# Side-chain changes in a minibinder against a DUF2000 protein

The target was a DUF2000 domain-containing protein from Pseudomonadota. Its binding site combined strand residues, a positively charged stretch of helix and the leucine-rich loop at the C-terminus.

Target sequence: MNTTATTLPSSPERCVIVINQQLAAGHAANAAAVLALTLGQRHPALVGAPLIDADNREHPGLIPIGISVLVADAQQLTQLHQHLLNDDEMDGIIFPVEGQQTTDYAAFREAVSVVPTNNLQLLGIALAGNKKVVRKLTGKLGLLG

Starting 63-residue minibinder: GLDDDDYDINIVVFRDKDKDGKERDFVKVSLKDAKGEEYVFIFPASEAKTLDDVYDLVDKKLN

The predicted pose of the binder on its target:
């Protein structure tokens, strides 16, 4: 059994972030930013070439394929998470409620450690993978806006 | 169709003024097809409530 790097595509075709529709804008933006950071770390090829401005100064590259940000209710997020747990080809990153209920990462980890997987309450999910699978999982969801 | 082809697609909701100067939400879709041709579409958000709505609208524009 190999449970490490061989189950993830080296460069996912599509990335989507799904945010709990009840979140206020600041919390939604925070959740999306946190999820995107982990997504980029897990898939560093998603970050494109540097930007070069008119003064020939380089700025760090950004993601060129775009990240659509969608909304869902709590039940839809739970169902999406369950689909991702059962799909070895997809990468799914969760942002559970403890991420905005605790004030440091150690407390966050401890709070999550006592929650069974099926009982996790989610504020957001980032998913990355095959474009047809991503659309199948997210096509009925609304756009954040 | 669009889901069968190798398209790179980016979808962003943004708020701007319509032709009457009223604030409205719009959906901007940036698309790059398999040949490297780039397209940009803008729809009123009222016409594109779900991701599937966006794909259907773009597909109509390309076909």
């Amino acid at each position: 059994m190999n449970t490490t790097a061989t189950t993830l595509p080296s460069s996912p075709e599509r990335c989507v972030i799904v945010i709990n529709q009840q979140l206020a804008a600041g919390h939604a933006a925070n959740a999306a930013a946190v999820l995107a950071l982990t997504l980029g770390q897990r898939h560093p090829a998603l970050v494109g070439a540097p930007l070069i401005d008119a003064d020939n100064r380089e700025h760090p590259g950004l993601i060129p394929i775009g990240i659509s940000v969608l909304v869902a209710d709590a039940q839809q997020l739970t169902q999406l998470h369950q689909h991702l747990l059962n799909d070895d080809e997809m990468d799914g990153i969760i942002f559970p409620v403890e991420g905005q209920q605790t004030t440091d990462y150690a407390a966050f980890r401890e709070a999550v450690s006592v929650v069974p997987t099926n009982n996790l309450q989610l504020l957001g999910i980032a998913l990355a993978g095959n474009k047809k699978v991503v659309r199948k999982l997210t096509g009925k969801l609304g756009l954040l806006g | 169709g669009l889901d069968d082809d190798d398209y790179d697609i980016n979808i962003v909701v943004f708020r701007d003024k319509d032709k009457d100067g009223k604030e409205r939400d719009f959906v901007k879709v940036s698309l790059k097809d398999a040949k490297g041709e780039e397209y940009v579409f803008i729809f009123p958000a009222s016409e594109a409530k779900t991701l599937d709505d966006v794909y259907d609208l773009v597909d109509k524009k390309l076909n």

On the target, R14, V16 and the segment from I65 to L70 lay in or beside strands. The helix presented K131, K132, R135 and T138, and the terminal loop ran from G139 to G145. The starting binder met this surface with an acidic N-terminal loop, two strands and a helix.

All structures and outcomes here were computed, so they are plausible estimates rather than measurements. Each variant was made from the running best and compared with it, and every swap refers to the binder.

## 1. D4V+N10Q+I11P

The combination D4V+N10Q+I11P was predicted to improve binding. In the binder's N-terminal loop, V4 gave up the salt bridge to target K132, while Q10 and P11 lay against target G66 and L143 as their predecessors had. Binder D5 gained a backbone hydrogen bond to target R14, and binder D8 settled against target I65. Proline may have stiffened the loop usefully, but no single swap could be credited. All three were carried forward.

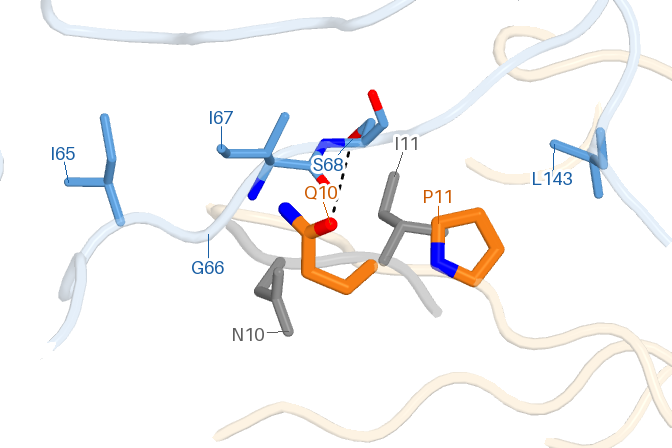
N10Q and I11P, with old side chains in gray, new ones in orange, and target I65 to S68 and L143 in blue. Here and below, any dashes link polar atoms that lie close in one sampled model; a bond that most other predictions lack is treated as absent in the text.

## 2. Q10N+P11G+D56K

Q10N+P11G+D56K ranked worse and was set aside. N10 only grazed target I67 and S68, G11 lost the contact with target L143, and K56 in the binder's helix lost a marginal contact with target R135. Glycine's flexibility and lack of a side chain could have been responsible, as could a positive charge near arginine, but these effects were not separated.

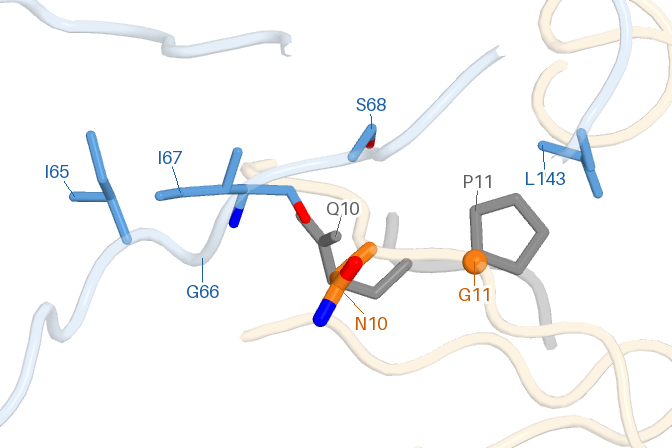
Q10N and P11G beside target I65 to S68 and L143.

## 3. D5M+L51Y

Together, D5M+L51Y were predicted to stabilize the complex. In the binder's loop, M5 traded a salt bridge with target R135 for packing along K131, K132 and R135, whose long aliphatic stems can accommodate methionine. In the binder's helix, Y51 kept leucine's contacts with target L70, G139 and L141, and also reached T138 and hydrogen-bonded to S68.

Nearby, binder D56 gained a salt bridge to target R135, while binder Y55 lost its hydrogen bond to target R14. Broader packing at either swapped position may have explained the gain, and the pair entered the running best.

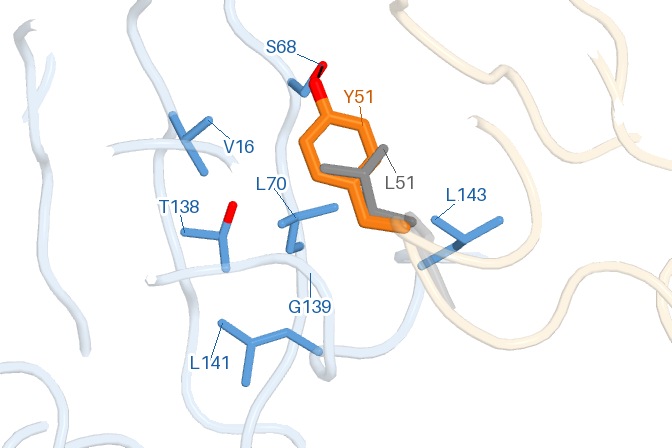
L51Y among target V16, S68, L70, T138, G139, L141 and L143.

## 4. S30T

The swap S30T left the ranking about the same. Neither serine nor threonine at this position in the binder's second strand engaged the target consistently, so the added methyl group presumably had little to act on. The running best kept S30.

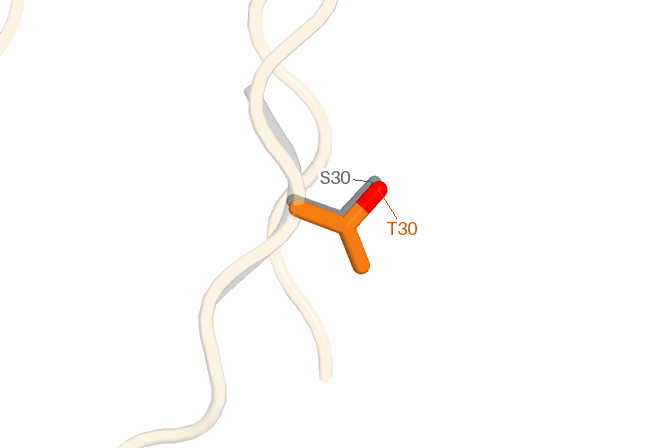
S30T, with no target residue near enough to be drawn.

## 5. R15K+D25K

R15K+D25K was predicted to boost binding, and both swaps were retained. Position 15, in the binder's first strand, had no lasting target contact before or after. In the second strand, K25 formed a hydrogen bond that aspartate had not, to the backbone of target G145. Lysine can donate to a backbone oxygen, which made it the likelier contributor, although it was not introduced alone.

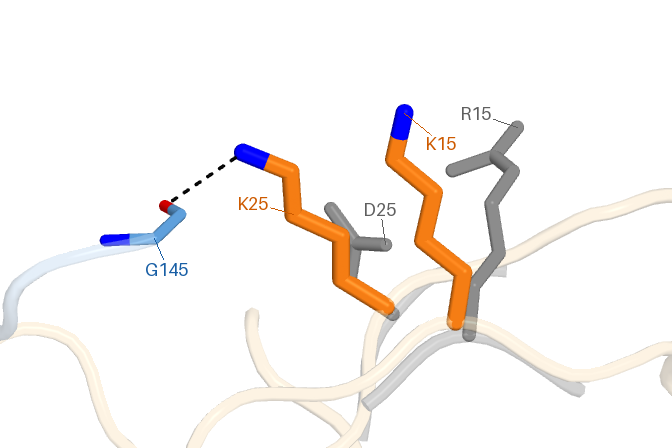
D25K and R15K, shown with target G145.

## 6. K25F

With K25F, the design ranked worse. Phenylalanine's side chain could not supply the hydrogen bond to target G145 and found no stable contact in its place. Although binder T50 gained packing against target L141, the result suggested that a donor or a positive charge was useful here. K25 stayed.

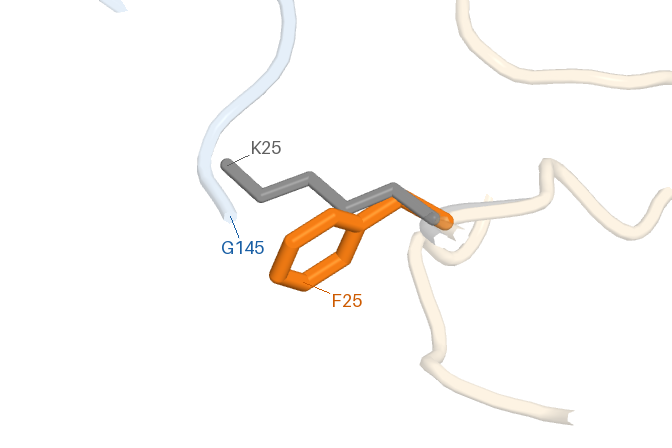
K25F near target G145.

## 7. K19E+S30T

Predicted binding was essentially unchanged by K19E+S30T. Binder loop position 19 and strand position 30 made no persistent contact with the target in either form, which probably explained why even a charge reversal had so little effect. Neither swap was kept.

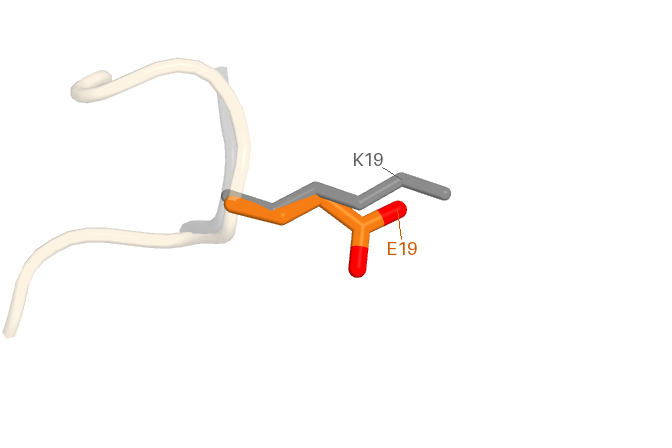
K19E, with no target residue within drawing distance.

## 8. Q10N

On its own, Q10N ranked better and gave the new running best. Glutamine had rested against target I67 and hydrogen-bonded to its backbone. The shorter asparagine lay against target G66 and bonded to both the backbone and side chain of S68, apparently a better fit to this strand. The swap restored the starting residue and suggested that variant 2 had suffered from P11G or D56K, though the surrounding sequence had since changed.

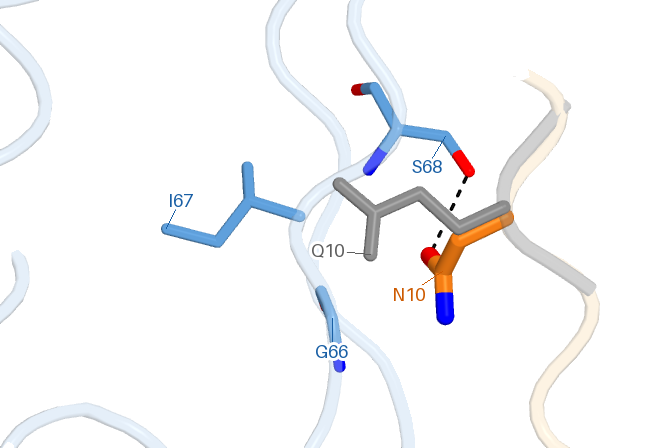
Q10N alongside target G66, I67 and S68.

## 9. Y51T

Y51T was predicted to impair binding severely. Threonine preserved the backbone hydrogen bonds from the binder's helix to target G139 and L141, but lost the packing against S68, L70 and T138 and the hydrogen bond to S68. Binder I9 and N10 also lost hydrogen bonds to target S68. The small side chain presumably left this surface uncovered and the neighbouring binder loop less well supported, and Y51 remained.

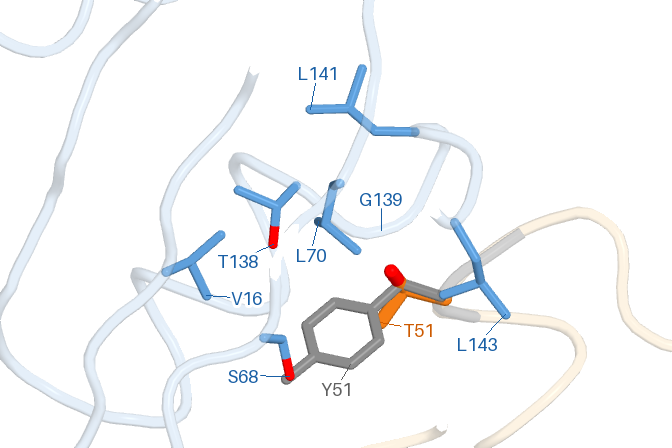
Y51T among target V16, S68, L70, T138, G139, L141 and L143.

## 10. D52Q

The variant carrying D52Q ranked far worse and was dropped. In the binder's helix, glutamine maintained the contacts with target G139 but reduced the salt bridge with target R135 to a hydrogen bond. Binder D56 also lost its salt bridge to that arginine, and binder M5 its backbone hydrogen bond to target K131. A neutral polar group thus seemed a poor substitute for negative charge, although the added length may also have mattered.

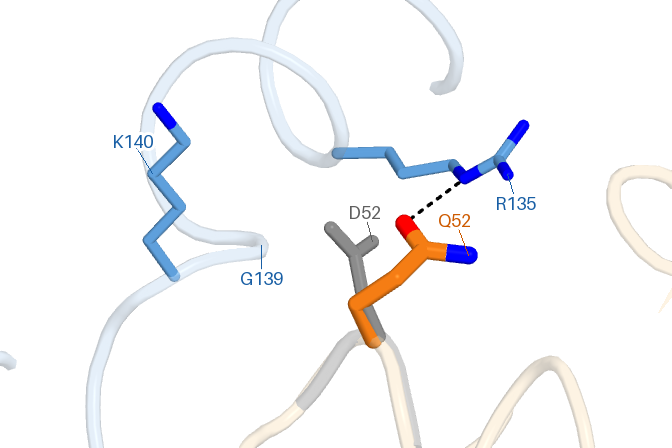
D52Q beside target R135, G139 and K140.

## 11. Y55I

A large destabilization of the complex was predicted for Y55I. Isoleucine in the binder's helix still lay against target R135, so the direct contact did not explain the result. Elsewhere, despite some new hydrogen bonds, binder Y51 lost its bond to target S68 and its packing against T138, and binder M5 parted from target K132. The aromatic ring may have helped to position these neighbours. The running best kept Y55.

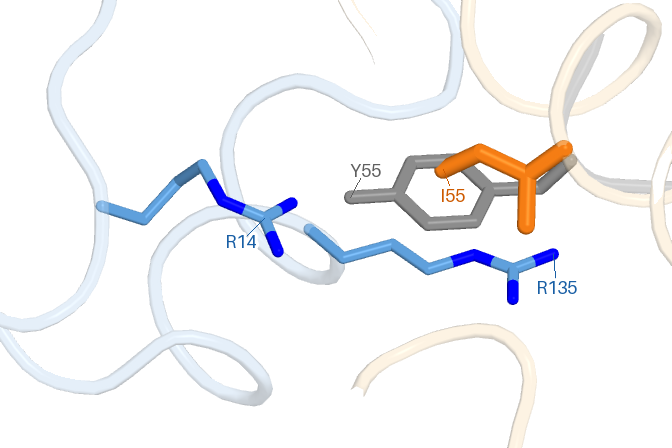
Y55I with target R14 and R135.

## 12. I9V+Y55I

The pair I9V+Y55I ranked far worse and was not adopted. In the binder's loop, V9 kept its backbone hydrogen bond to target S68 and added another to R14, while I55 stayed against target R135. Binder Y51 now bonded to target R14 instead of S68, and binder M5 again lost target K132. The new bonds apparently could not compensate for removing the tyrosine at position 55.

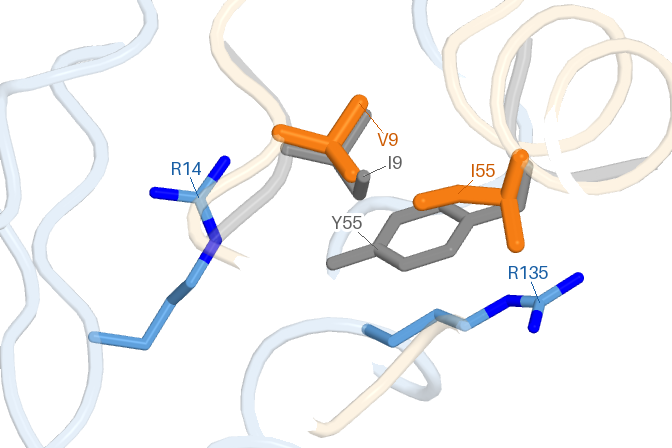
I9V and Y55I with target R14 and R135.

## 13. N10W

N10W was predicted to diminish binding. Tryptophan still touched target G66 and bonded to the backbone of I67, but the hydrogen bonds to target S68 from binder positions 9 and 10 disappeared. Like glutamine, this larger residue engaged I67 and ranked below asparagine, which supported a preference for a compact partner for S68. N10 was retained.

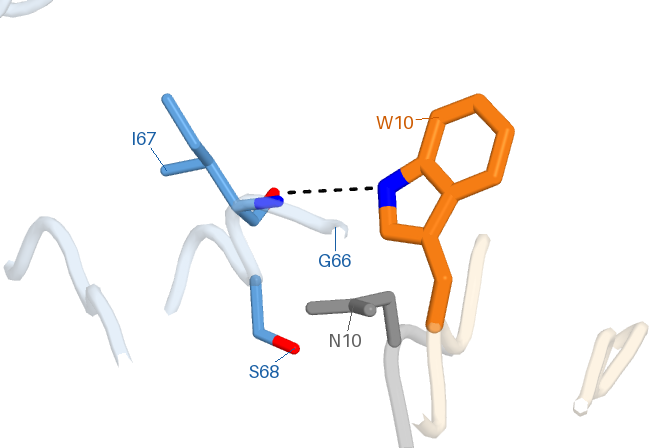
N10W alongside target G66, I67 and S68.

## 14. Y51L

The reversion Y51L ranked worse, leaving the running best unchanged. Leucine held on to target L70, G139 and L141 but not S68 or T138, and binder V54 lost contact with target L143. This isolated a benefit of the tyrosine introduced in variant 3. The penalty was smaller than for threonine, plausibly because leucine still reached L70.

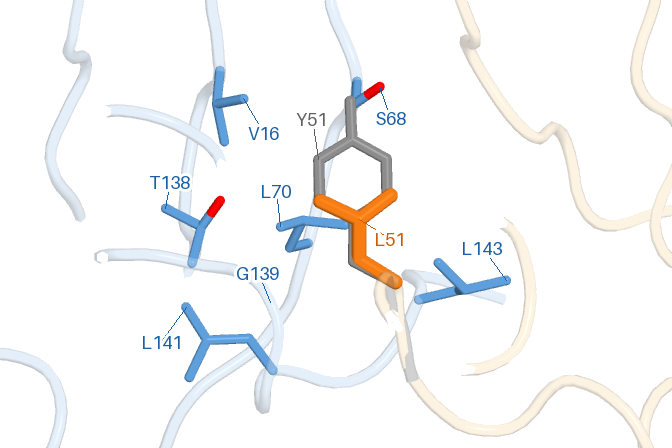
Y51L among target V16, S68, L70, T138, G139, L141 and L143.

## 15. P11E

The swap P11E was predicted to impair binding and was discarded. Glutamate left target L143 to form a salt bridge with R14 and a hydrogen bond with S68. Binder I9 and Y51 gained bonds to target R14, but binder M5 and Y7 lost theirs, and binder D6 lost its salt bridge to target K131. The new polar contacts seemingly did not repay the lost nonpolar packing and the rearranged loop.

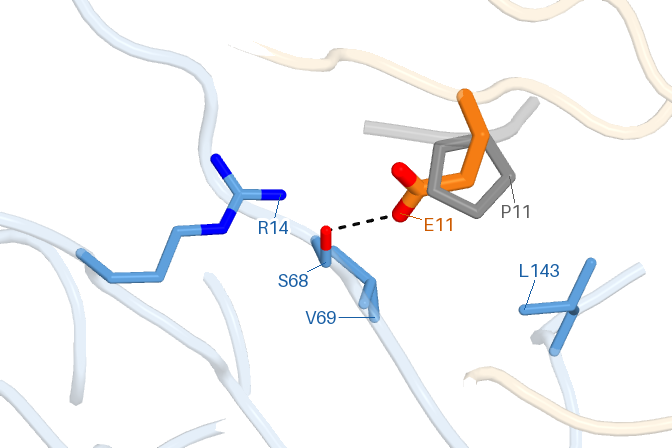
P11E near target R14, S68, V69 and L143.

## 16. N10S+K49L+Y55D

N10S+K49L+Y55D ranked far worse, and none of its swaps was kept. Previously, binder N10 had engaged target G66 and S68, binder K49 had brushed the target's terminal loop, and binder Y55 had rested against target R135. The variant could not be placed reliably on the target, so no new contacts could be interpreted. Earlier results made the loss of N10 and Y55 plausible causes, without excluding K49L.

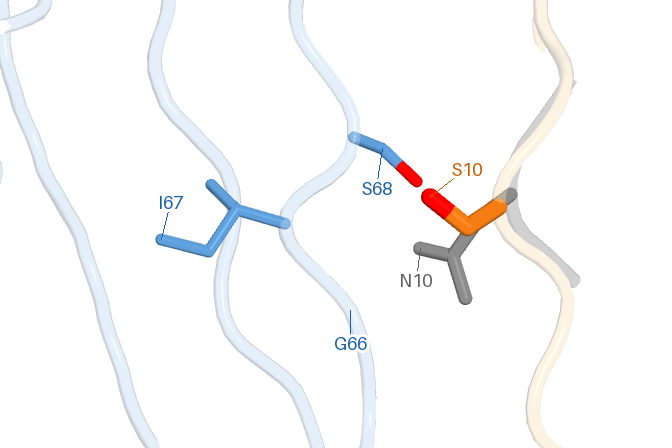
N10S with target G66, I67 and S68.

## The resulting design and the target's preferences

The overall best was variant 8, which ranked far better than the start and had a confidently predicted interface. Its net changes were D4V+D5M+I11P+R15K+D25K+L51Y.

Final sequence: GLDVMDYDINPVVFKDKDKDGKERKFVKVSLKDAKGEEYVFIFPASEAKTYDDVYDLVDKKLN

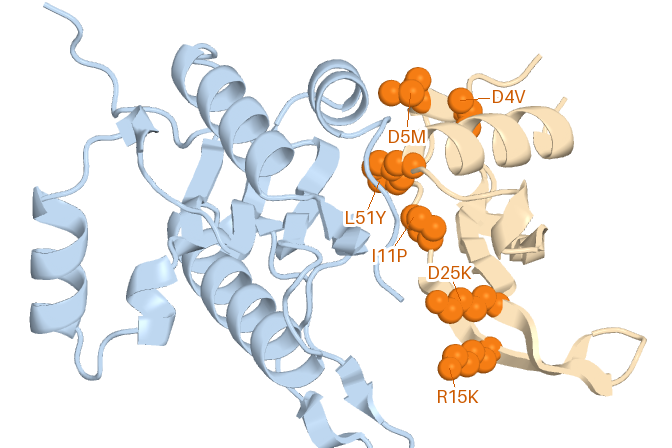
The whole final complex, with the target in pale blue, the binder in pale orange and side chains that differ from the start as orange spheres.

The predictions depended most strongly on the binder's helix. They favored tyrosine at position 51, spanning target S68, L70 and T138, together with aspartate at 52 and tyrosine at 55 against target R135. In the binder's loop they favored a short amide at 10, hydrogen-bonded to target S68, and proline at 11 against target L143. Lysine at binder position 25 suited the backbone of target G145. Methionine at binder position 5 covered the target's basic helix, although its contribution was never isolated.

The predictions argued against smaller side chains at binder positions 51 and 55, loss of charge at 52, larger residues at 10, glutamate at 11 and phenylalanine at 25. Swaps at 19 and 30, away from the interface, made little difference. Overall, the favored binder paired with target R135, hydrogen-bonded to S68 and covered the nonpolar surface of L70 and L143 at the same time.